The target is a HicA family toxin from a type II toxin-antitoxin system.

Its sequence is: MRRHSSTGLGELRDVRPEEAIRAFIRAGGIMRAGKGSHVNIQMPNGQSVTLVRSRADVKIGLLKDMLKRAGISQEEFLRHLGRRR

We start from this 93-residue minibinder: RRRISRRFFERFARLMMRIVAGNERYAREFRRYARRAARAIAAEAEEDPEAAEVAALLRRFAAGRYSPAMVRRNQQRLQYYLYDFRDEEEEEE

Modelled complex:
């Protein structure tokens, strides 16, 4: 019950790979067919992010690194996730 | 009603990449997928100008009226539109 930890940064918690993929595409990404469970998304700034389709949520640190590489603010990403309010 | 499944989308995305790379042996399948995608959004195209533009582009692709460069320029627009359906449900896998 980490009720206090969900006031800000917690909004990037519990992001499933499919949710992240959709959010990156909505942010202007182009999905490229990867190999196996890997999904590569080329972002408008020329950088790519790679997600692994799995049952596990995307680790927050990894997600933040992807946002940095893609040049996407957390606020914009949360909006594409449907979590910004 | 789900017009385009996630499986369909992923295969179509792969076909687009093949066409962008100039791989002509996928042209027939690419055109078939483009036609199915156009039909899948036809009802929306009657009421939504953006859907109408996407449908027209897809019909042009289905007719073979495209180039690798044209497909490359429109990949994001197509993926954004085709992947932007109610994602919250059954198509989890």
């Amino acid at each position: 019950m980490r009720r206090h930890s969900s006031t800000g940064l917690g909004e990037l918690r519990d992001v499933r790979p499919e949710e992240a993929i959709r959010a990156f595409i909505r942010a202007g990404g182009i999905m490229r067919a990867g190999k196996g469970s890997h999904v590569n998304i080329q972002m408008p700034n020329g950088q790519s992010v790679t997600l692994v389709r799995s049952r596990a949520d995307v680790k927050i640190g990894l997600l933040k690194d992807m946002l940095k590489r893609a040049g996407i603010s957390q606020e914009e990403f949360l909006r594409h996730l449907g979590r910004r309010r | 009603r789900r017009r385009i499944s996630r499986r369909f989308f992923e295969r179509f995305a792969r076909l687009m990449m093949r066409i962008v790379a100039g791989n002509e042996r996928y042209a027939r399948e690419f055109r078939r997928y483009a036609r199915r995608a156009a039909r899948a959004i036809a009802a929306e195209a009657e009421e939504d100008p953006e859907a109408a533009e996407v449908a027209a582009l897809l019909r042009r692709f289905a007719a073979g009226r495209y180039s690798p460069a044209m497909v490359r320029r429109n990949q994001q627009r197509l993926q954004y539109y085709l992947y932007d359906f109610r994602d919250e449900e059954e198509e989890e896998e």

Every structure and binding effect described here is computed, and none has been measured.

We begin with Y80L/E92S, and the predicted verdict is reduced binding. In the starting binder, Tyr80 on helix 4 rests against the target's Arg26, while Glu92 sits in a loop with no lasting contact. The mutant cannot be placed reliably on the target. Losing the aromatic ring is a plausible cause, but the two mutations come together, so we cannot be sure. We keep the starting design.

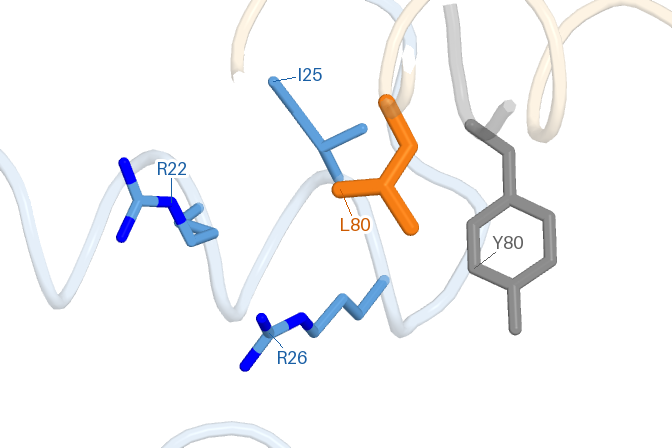
Y80L is shown near the target's Arg22, Ile25 and Arg26, with the old side chain gray, the new one orange and target residues blue. Dashes in these pictures mark polar contacts in a single prediction; some don't hold up in repeat predictions, and the text doesn't count them.

Next is the binder carrying E10H/Q79M, which is predicted to underperform the starting design. Glu10, on binder helix 1, forms a salt bridge with the target's Arg53. Gln79, on helix 4, lies against target Ile30 and Met31 and hydrogen-bonds to the Met31 backbone. Histidine has no negative charge and methionine has no amide, so either change could explain why no dependable complex emerges.

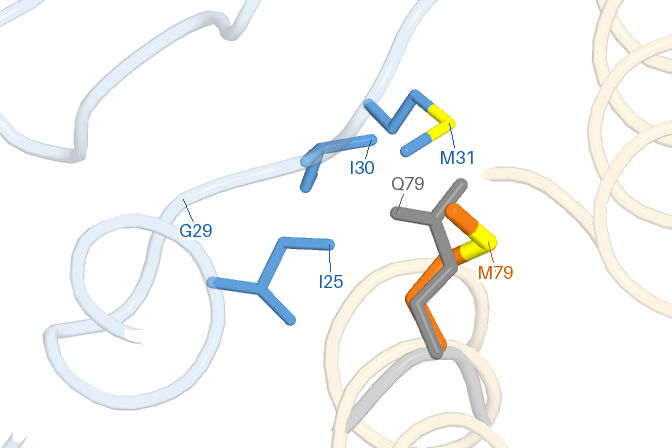
Q79M is laid onto the earlier design's pose, beside target Ile25, Gly29, Ile30 and Met31.

Carrying R14E, the binder is expected to bind much as the starting design does. Arginine and glutamate at this helix 1 position both lean on the target's Ala33, which may be why reversing the charge matters so little here. Binder Arg6 stops packing against target Glu18, at no evident cost. We leave the mutation behind.

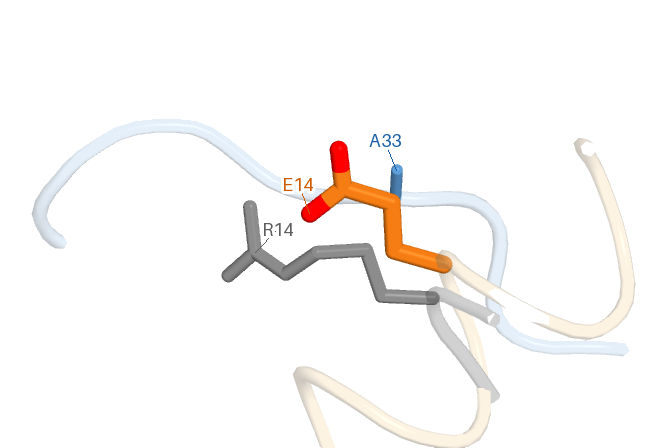
R14E appears next to the target's Ala33.

M17E/Q76S is computed to be detrimental to binding. Met17, on binder helix 1, covers the target's Arg32 and Ala33. Gln76, on helix 4, hydrogen-bonds to the backbone of target Ile25 and touches Gly28 and Ile30. The mutant has no convincing docked position. Perhaps serine is too short to reach that backbone, or perhaps glutamate is a poor substitute for a nonpolar contact.

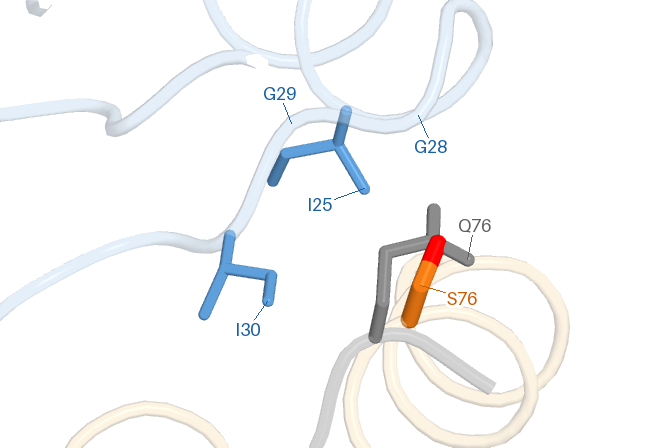
Q76S is shown with target Ile25, Gly28, Gly29 and Ile30.

After Q75A/D87Q, the modelled binder holds on about as tightly as the starting design. Shortening Gln75 on helix 4 leaves it only grazing the target's Ile30, and binder Met17 shifts its packing from target Ala33 to Ile30, which may compensate. Asp87, in a binder loop, only brushes target Arg22, so there is little to lose there. The starting design stays.

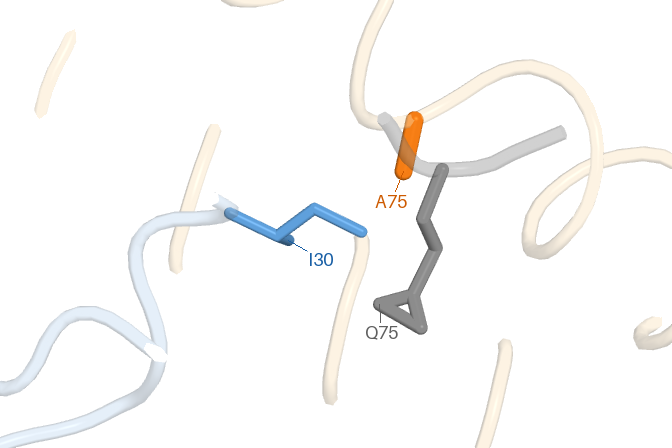
Q75A sits beside the target's Ile30.

With R14W/Y80K included, the binder is predicted to outbind the starting design by a wide margin. Binder Trp14 rests on the target's Ala33, as arginine does, and Lys80 only skims target Ile25 and Arg26. The new interactions appear elsewhere: binder Gln76 gains a hydrogen bond to the backbone of target Gly29, and binder Arg86 gains a salt bridge with target Glu18. The local contacts do not explain so large a gain, and we cannot credit either mutation alone. Both go forward in the best design so far.

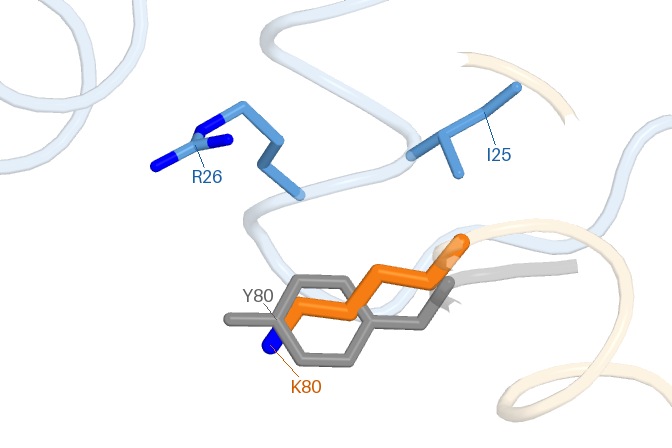
Y80K is shown with the target's Ile25 and Arg26.

For A13W/M17W, the computed verdict is greatly reduced binding. On binder helix 1, Ala13 hardly reaches target Met31, and Met17 lies against target Arg32. Both tryptophans hydrogen-bond to the Met31 backbone, with Trp13 packing against Met31 and Trp17 against Arg32 and Ala33. Binder Gln79 also picks up target Ile25. But binder Gln76 loses its backbone hydrogen bonds, and Arg86 loses its salt bridge. The bulky rings seem to make their contacts at the expense of those on helix 4.

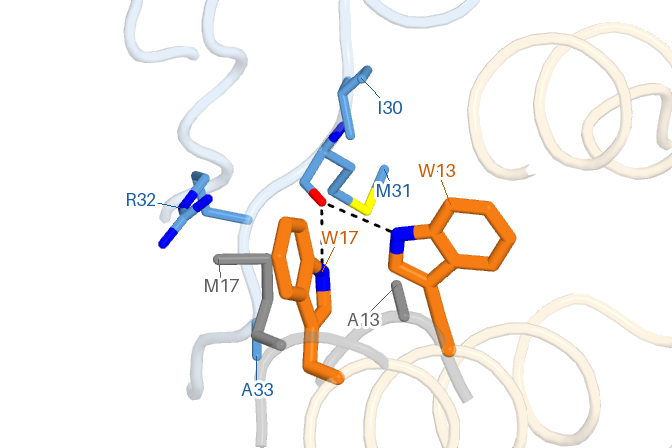
A13W and M17W are drawn with target Ile30, Met31, Arg32 and Ala33.

Now take the binder carrying E10D/Q76N, which is predicted to outperform the best design so far. Each mutation shortens a side chain by one carbon and keeps its functional group. Asp10 retains the salt bridge to target Arg53. Asn76 retains the hydrogen bonds to the backbone of target Ile25 and Gly29 and still touches Gly28, though it lets go of Ile30. Shorter side chains may make the same bonds while giving up less freedom of motion. We carry both forward without knowing their separate shares.

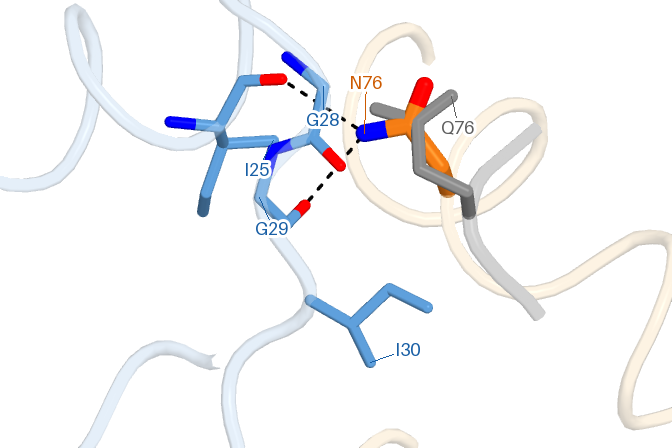
Q76N appears among target Ile25, Gly28, Gly29 and Ile30.

Carrying N76S/Y83R, the design is expected to be a far weaker binder than the best design so far. Tyr83, on binder helix 4, spreads over Ile21, Arg22 and Ile25 of the target's helix and hydrogen-bonds to its Glu18. Arginine would replace that ring with a positive charge near Arg22, while serine would remove the amide that binder Asn76 offers the target's backbone. Either could be why this mutant finds no clear binding mode.

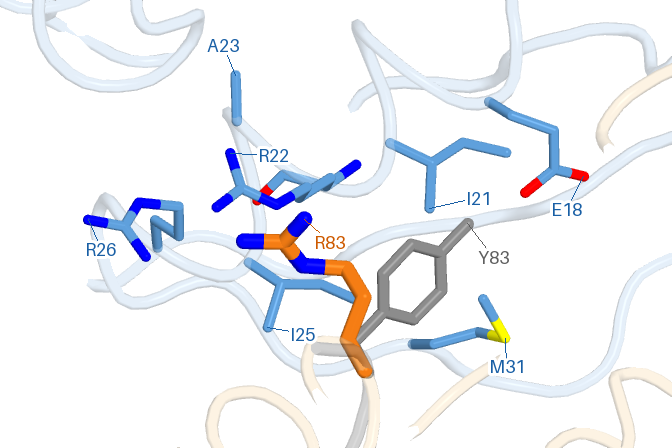
Y83R is laid onto the earlier design's pose, near target residues including Glu18, Ile21, Arg22 and Ile25.

D84N is predicted to be neutral for binding, relative to the best design so far. Asp84, on binder helix 4, packs against target Arg22 and forms salt bridges with both Arg22 and Arg26. Asparagine makes only a hydrogen bond to Arg22. This suggests that the salt bridges add little, as often happens where water competes for the charges. We keep Asp84.

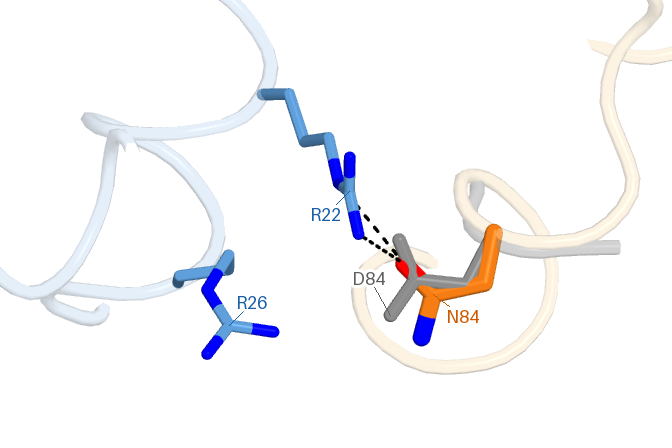
D84N is shown with the target's Arg22 and Arg26.

After Q75D/K80E, the binder is modelled as holding on far more loosely than the best design so far. Its Gln75 normally lies against target Ile30, and in this background its Lys80 lies against target Arg26. With acids at both positions, no trustworthy complex is found. You might expect glutamate to suit a neighbouring arginine, but simple charge matching does not account for this result.

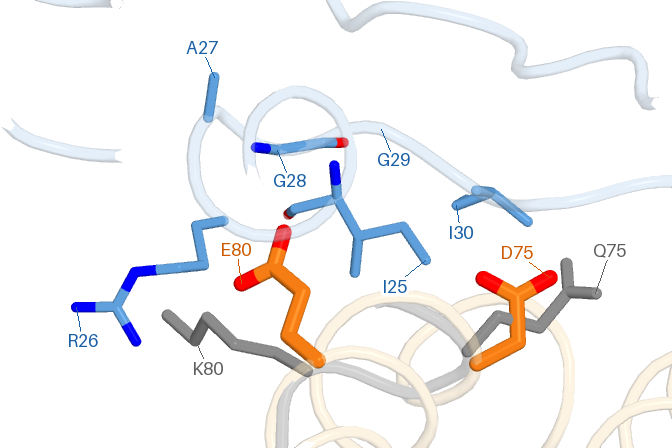
Q75D and K80E are laid onto the earlier design's pose, along the target stretch from Ile25 to Ile30.

With N76D/E89Q in place, the binder is expected to fall well short of the best design so far, and its placement becomes uncertain. Binder Glu89 is a loop residue with no stable target contact, so suspicion falls on position 76. Aspartate has nearly the shape of asparagine but cannot donate a hydrogen bond. Its charge would probably be unwelcome beside the backbone carbonyls around target Ile25 and Gly29.

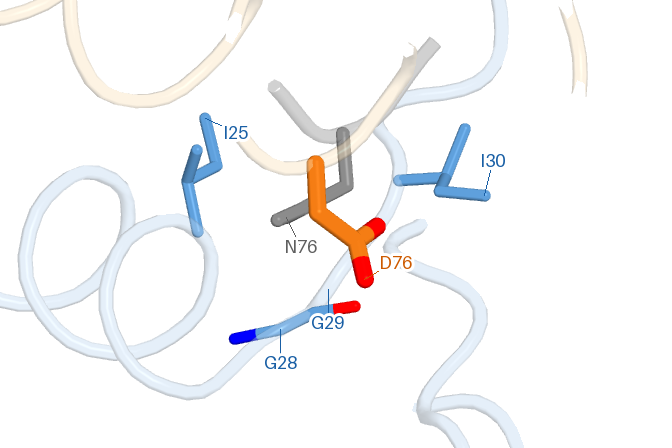
N76D is drawn with target Ile25, Gly28, Gly29 and Ile30.

On Q79V/E89N, the predicted verdict is sharply reduced binding. The mutant yields no reliable structure of the complex, so we reason from what is removed. Binder Glu89 has no steady partner, whereas Gln79 packs against target Ile30 and Met31 and bonds to the Met31 backbone. Valine, like methionine earlier, lacks the amide for that bond. This fits both losses, although each mutant carries a second mutation.

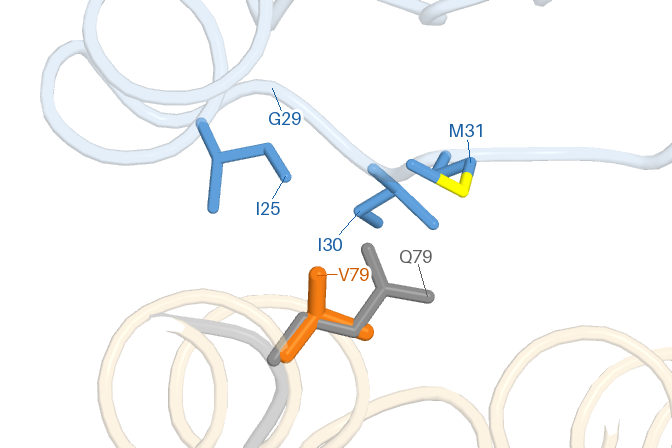
Q79V is laid onto the earlier design's pose, next to target Ile25, Gly29, Ile30 and Met31.

Here is the binder carrying N76D/Y83D, which is computed to underperform the best design so far by a long way. Again it has no well-defined position on the target. Binder residue 76 loses its hydrogen-bond donor, and residue 83 trades the ring covering target Ile21 and Ile25 for a small acid near target Glu18. Both changes look unfavorable, and this mutant cannot separate them.

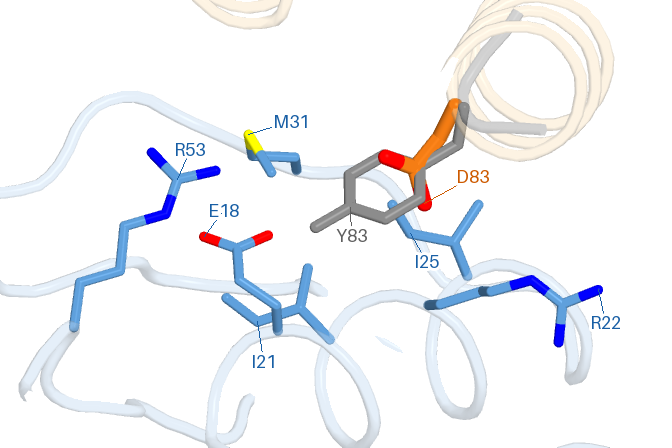
Y83D is laid onto the earlier design's pose, among target residues including Glu18, Ile21, Arg22 and Ile25.

Carrying K80R/E89Q, the design is predicted to bind no differently from the best design so far. Binder Arg80 keeps the positive charge and the contact with target Arg26, and adds packing against Ile25 without evident benefit. Gln89, like glutamate, makes no lasting contact. Its tolerance here supports our suspicion of N76D in the earlier pairing. Neither mutation is kept.

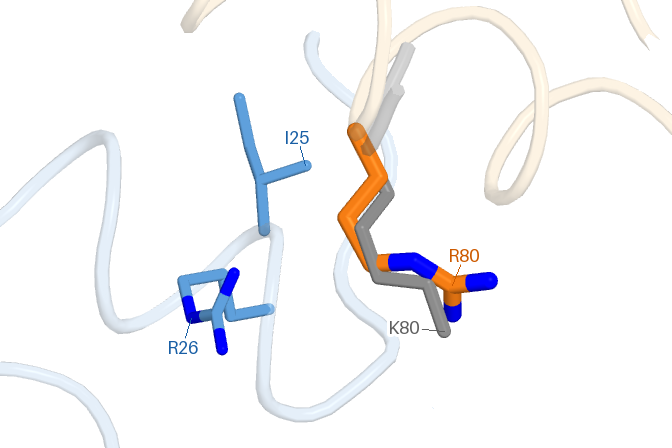
K80R appears beside the target's Ile25 and Arg26.

D84Q is expected to be neutral for binding. Binder Gln84 has no persistent contact with the target, so the salt bridges to Arg22 and Arg26 are gone and nothing replaces them. Together with D84N, this tells us that a conspicuous charge pair can be dispensable in the prediction. Asp84 stays, since nothing is gained by changing it.

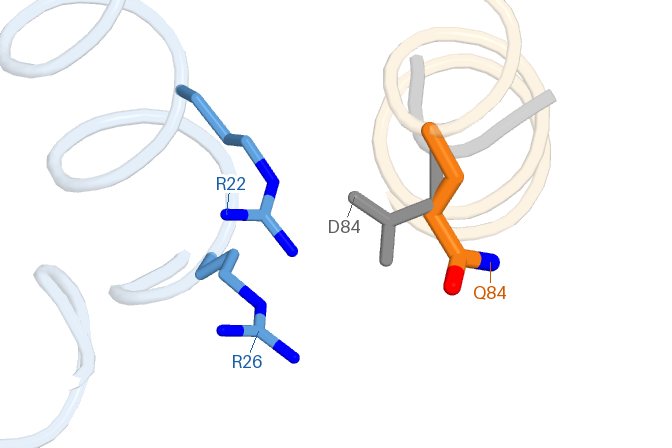
D84Q is drawn with the target's Arg22 and Arg26.

After W14E, the modelled binder holds on more tightly than the best design so far. In this background, binder Trp14 only grazes target Ala33. Glutamate instead forms a salt bridge with target Arg32, and binder Asp10 gains packing against Ala33. Recall that Glu14 in the starting design makes no such bridge and brings no gain, so its value seems to depend on the rest of the interface. We carry W14E forward.

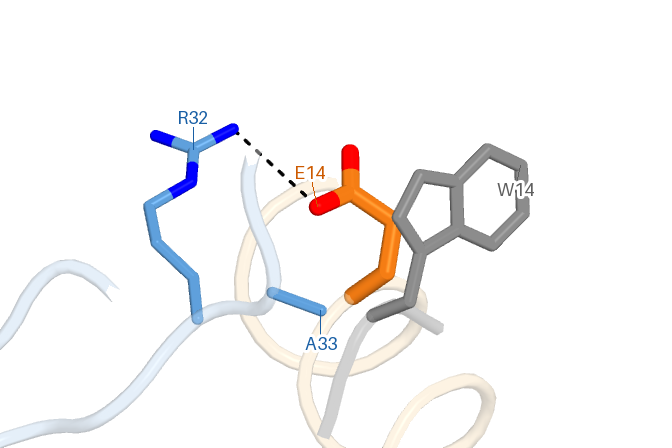
W14E is shown with the target's Arg32 and Ala33.

With R6E/N76W included, the binder is predicted to trail far behind the best design so far. Arg6, on binder helix 1, forms a salt bridge with target Glu18 and lies against the like-charged Arg53. Glutamate could suit Arg53 but would repel Glu18. Meanwhile, tryptophan is probably too large for the place Asn76 occupies against the target's backbone at Gly28. No credible complex emerges to tell us which matters more.

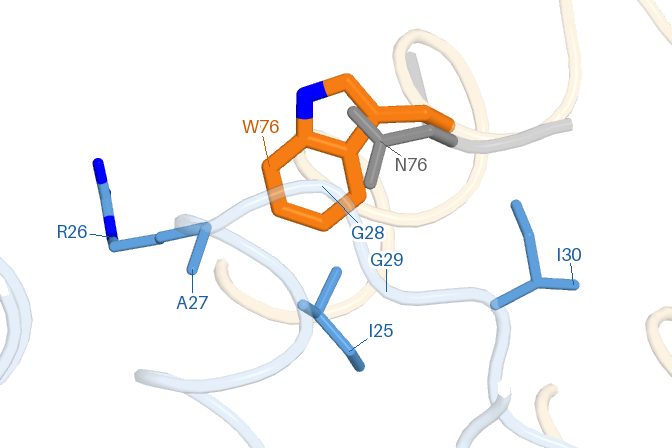
N76W is laid onto the earlier design's pose, along target residues Ile25 to Ile30.

The best design overall therefore carries E10D/R14E/Q76N/Y80K relative to the start. It is predicted to bind far better than the starting design, and its interface is modelled with confidence.

Its sequence is: RRRISRRFFDRFAELMMRIVAGNERYAREFRRYARRAARAIAAEAEEDPEAAEVAALLRRFAAGRYSPAMVRRNQNRLQKYLYDFRDEEEEEE

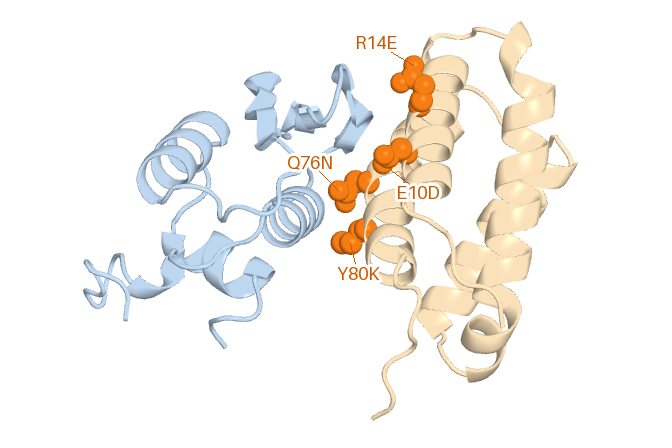
The whole final complex shows the target in pale blue and the binder in pale orange, with side chains that differ from the start as orange spheres.

So what does this target want from a binder? On helix 4, the predictions favor amides that hydrogen-bond to the target's backbone: Asn76 for target Ile25 and Gly29, and Gln79 for target Met31. They also favor keeping the aromatic Tyr83 over target Ile21, Arg22 and Ile25, with lysine or arginine at binder position 80. Most of this evidence comes from paired mutations, so the individual roles are inferred.

On helix 1, the favored design sets the acids Asp10 and Glu14 opposite target Arg53 and Arg32, while Phe9 and Met17 supply packing against target Met31 and Arg32. Binder Arg6 and Arg86 both pair with target Glu18. There is room to vary binder position 84, which accepts neutral amides, and position 75 appears to tolerate alanine.

The predictions disfavor designs with serine, aspartate or tryptophan at binder position 76, a nonpolar side chain at 79, or a charged one at 83. They also argue against paired acids at 75 and 80, and against paired tryptophans at 13 and 17, whose added contacts come with the loss of the backbone hydrogen bonds from position 76.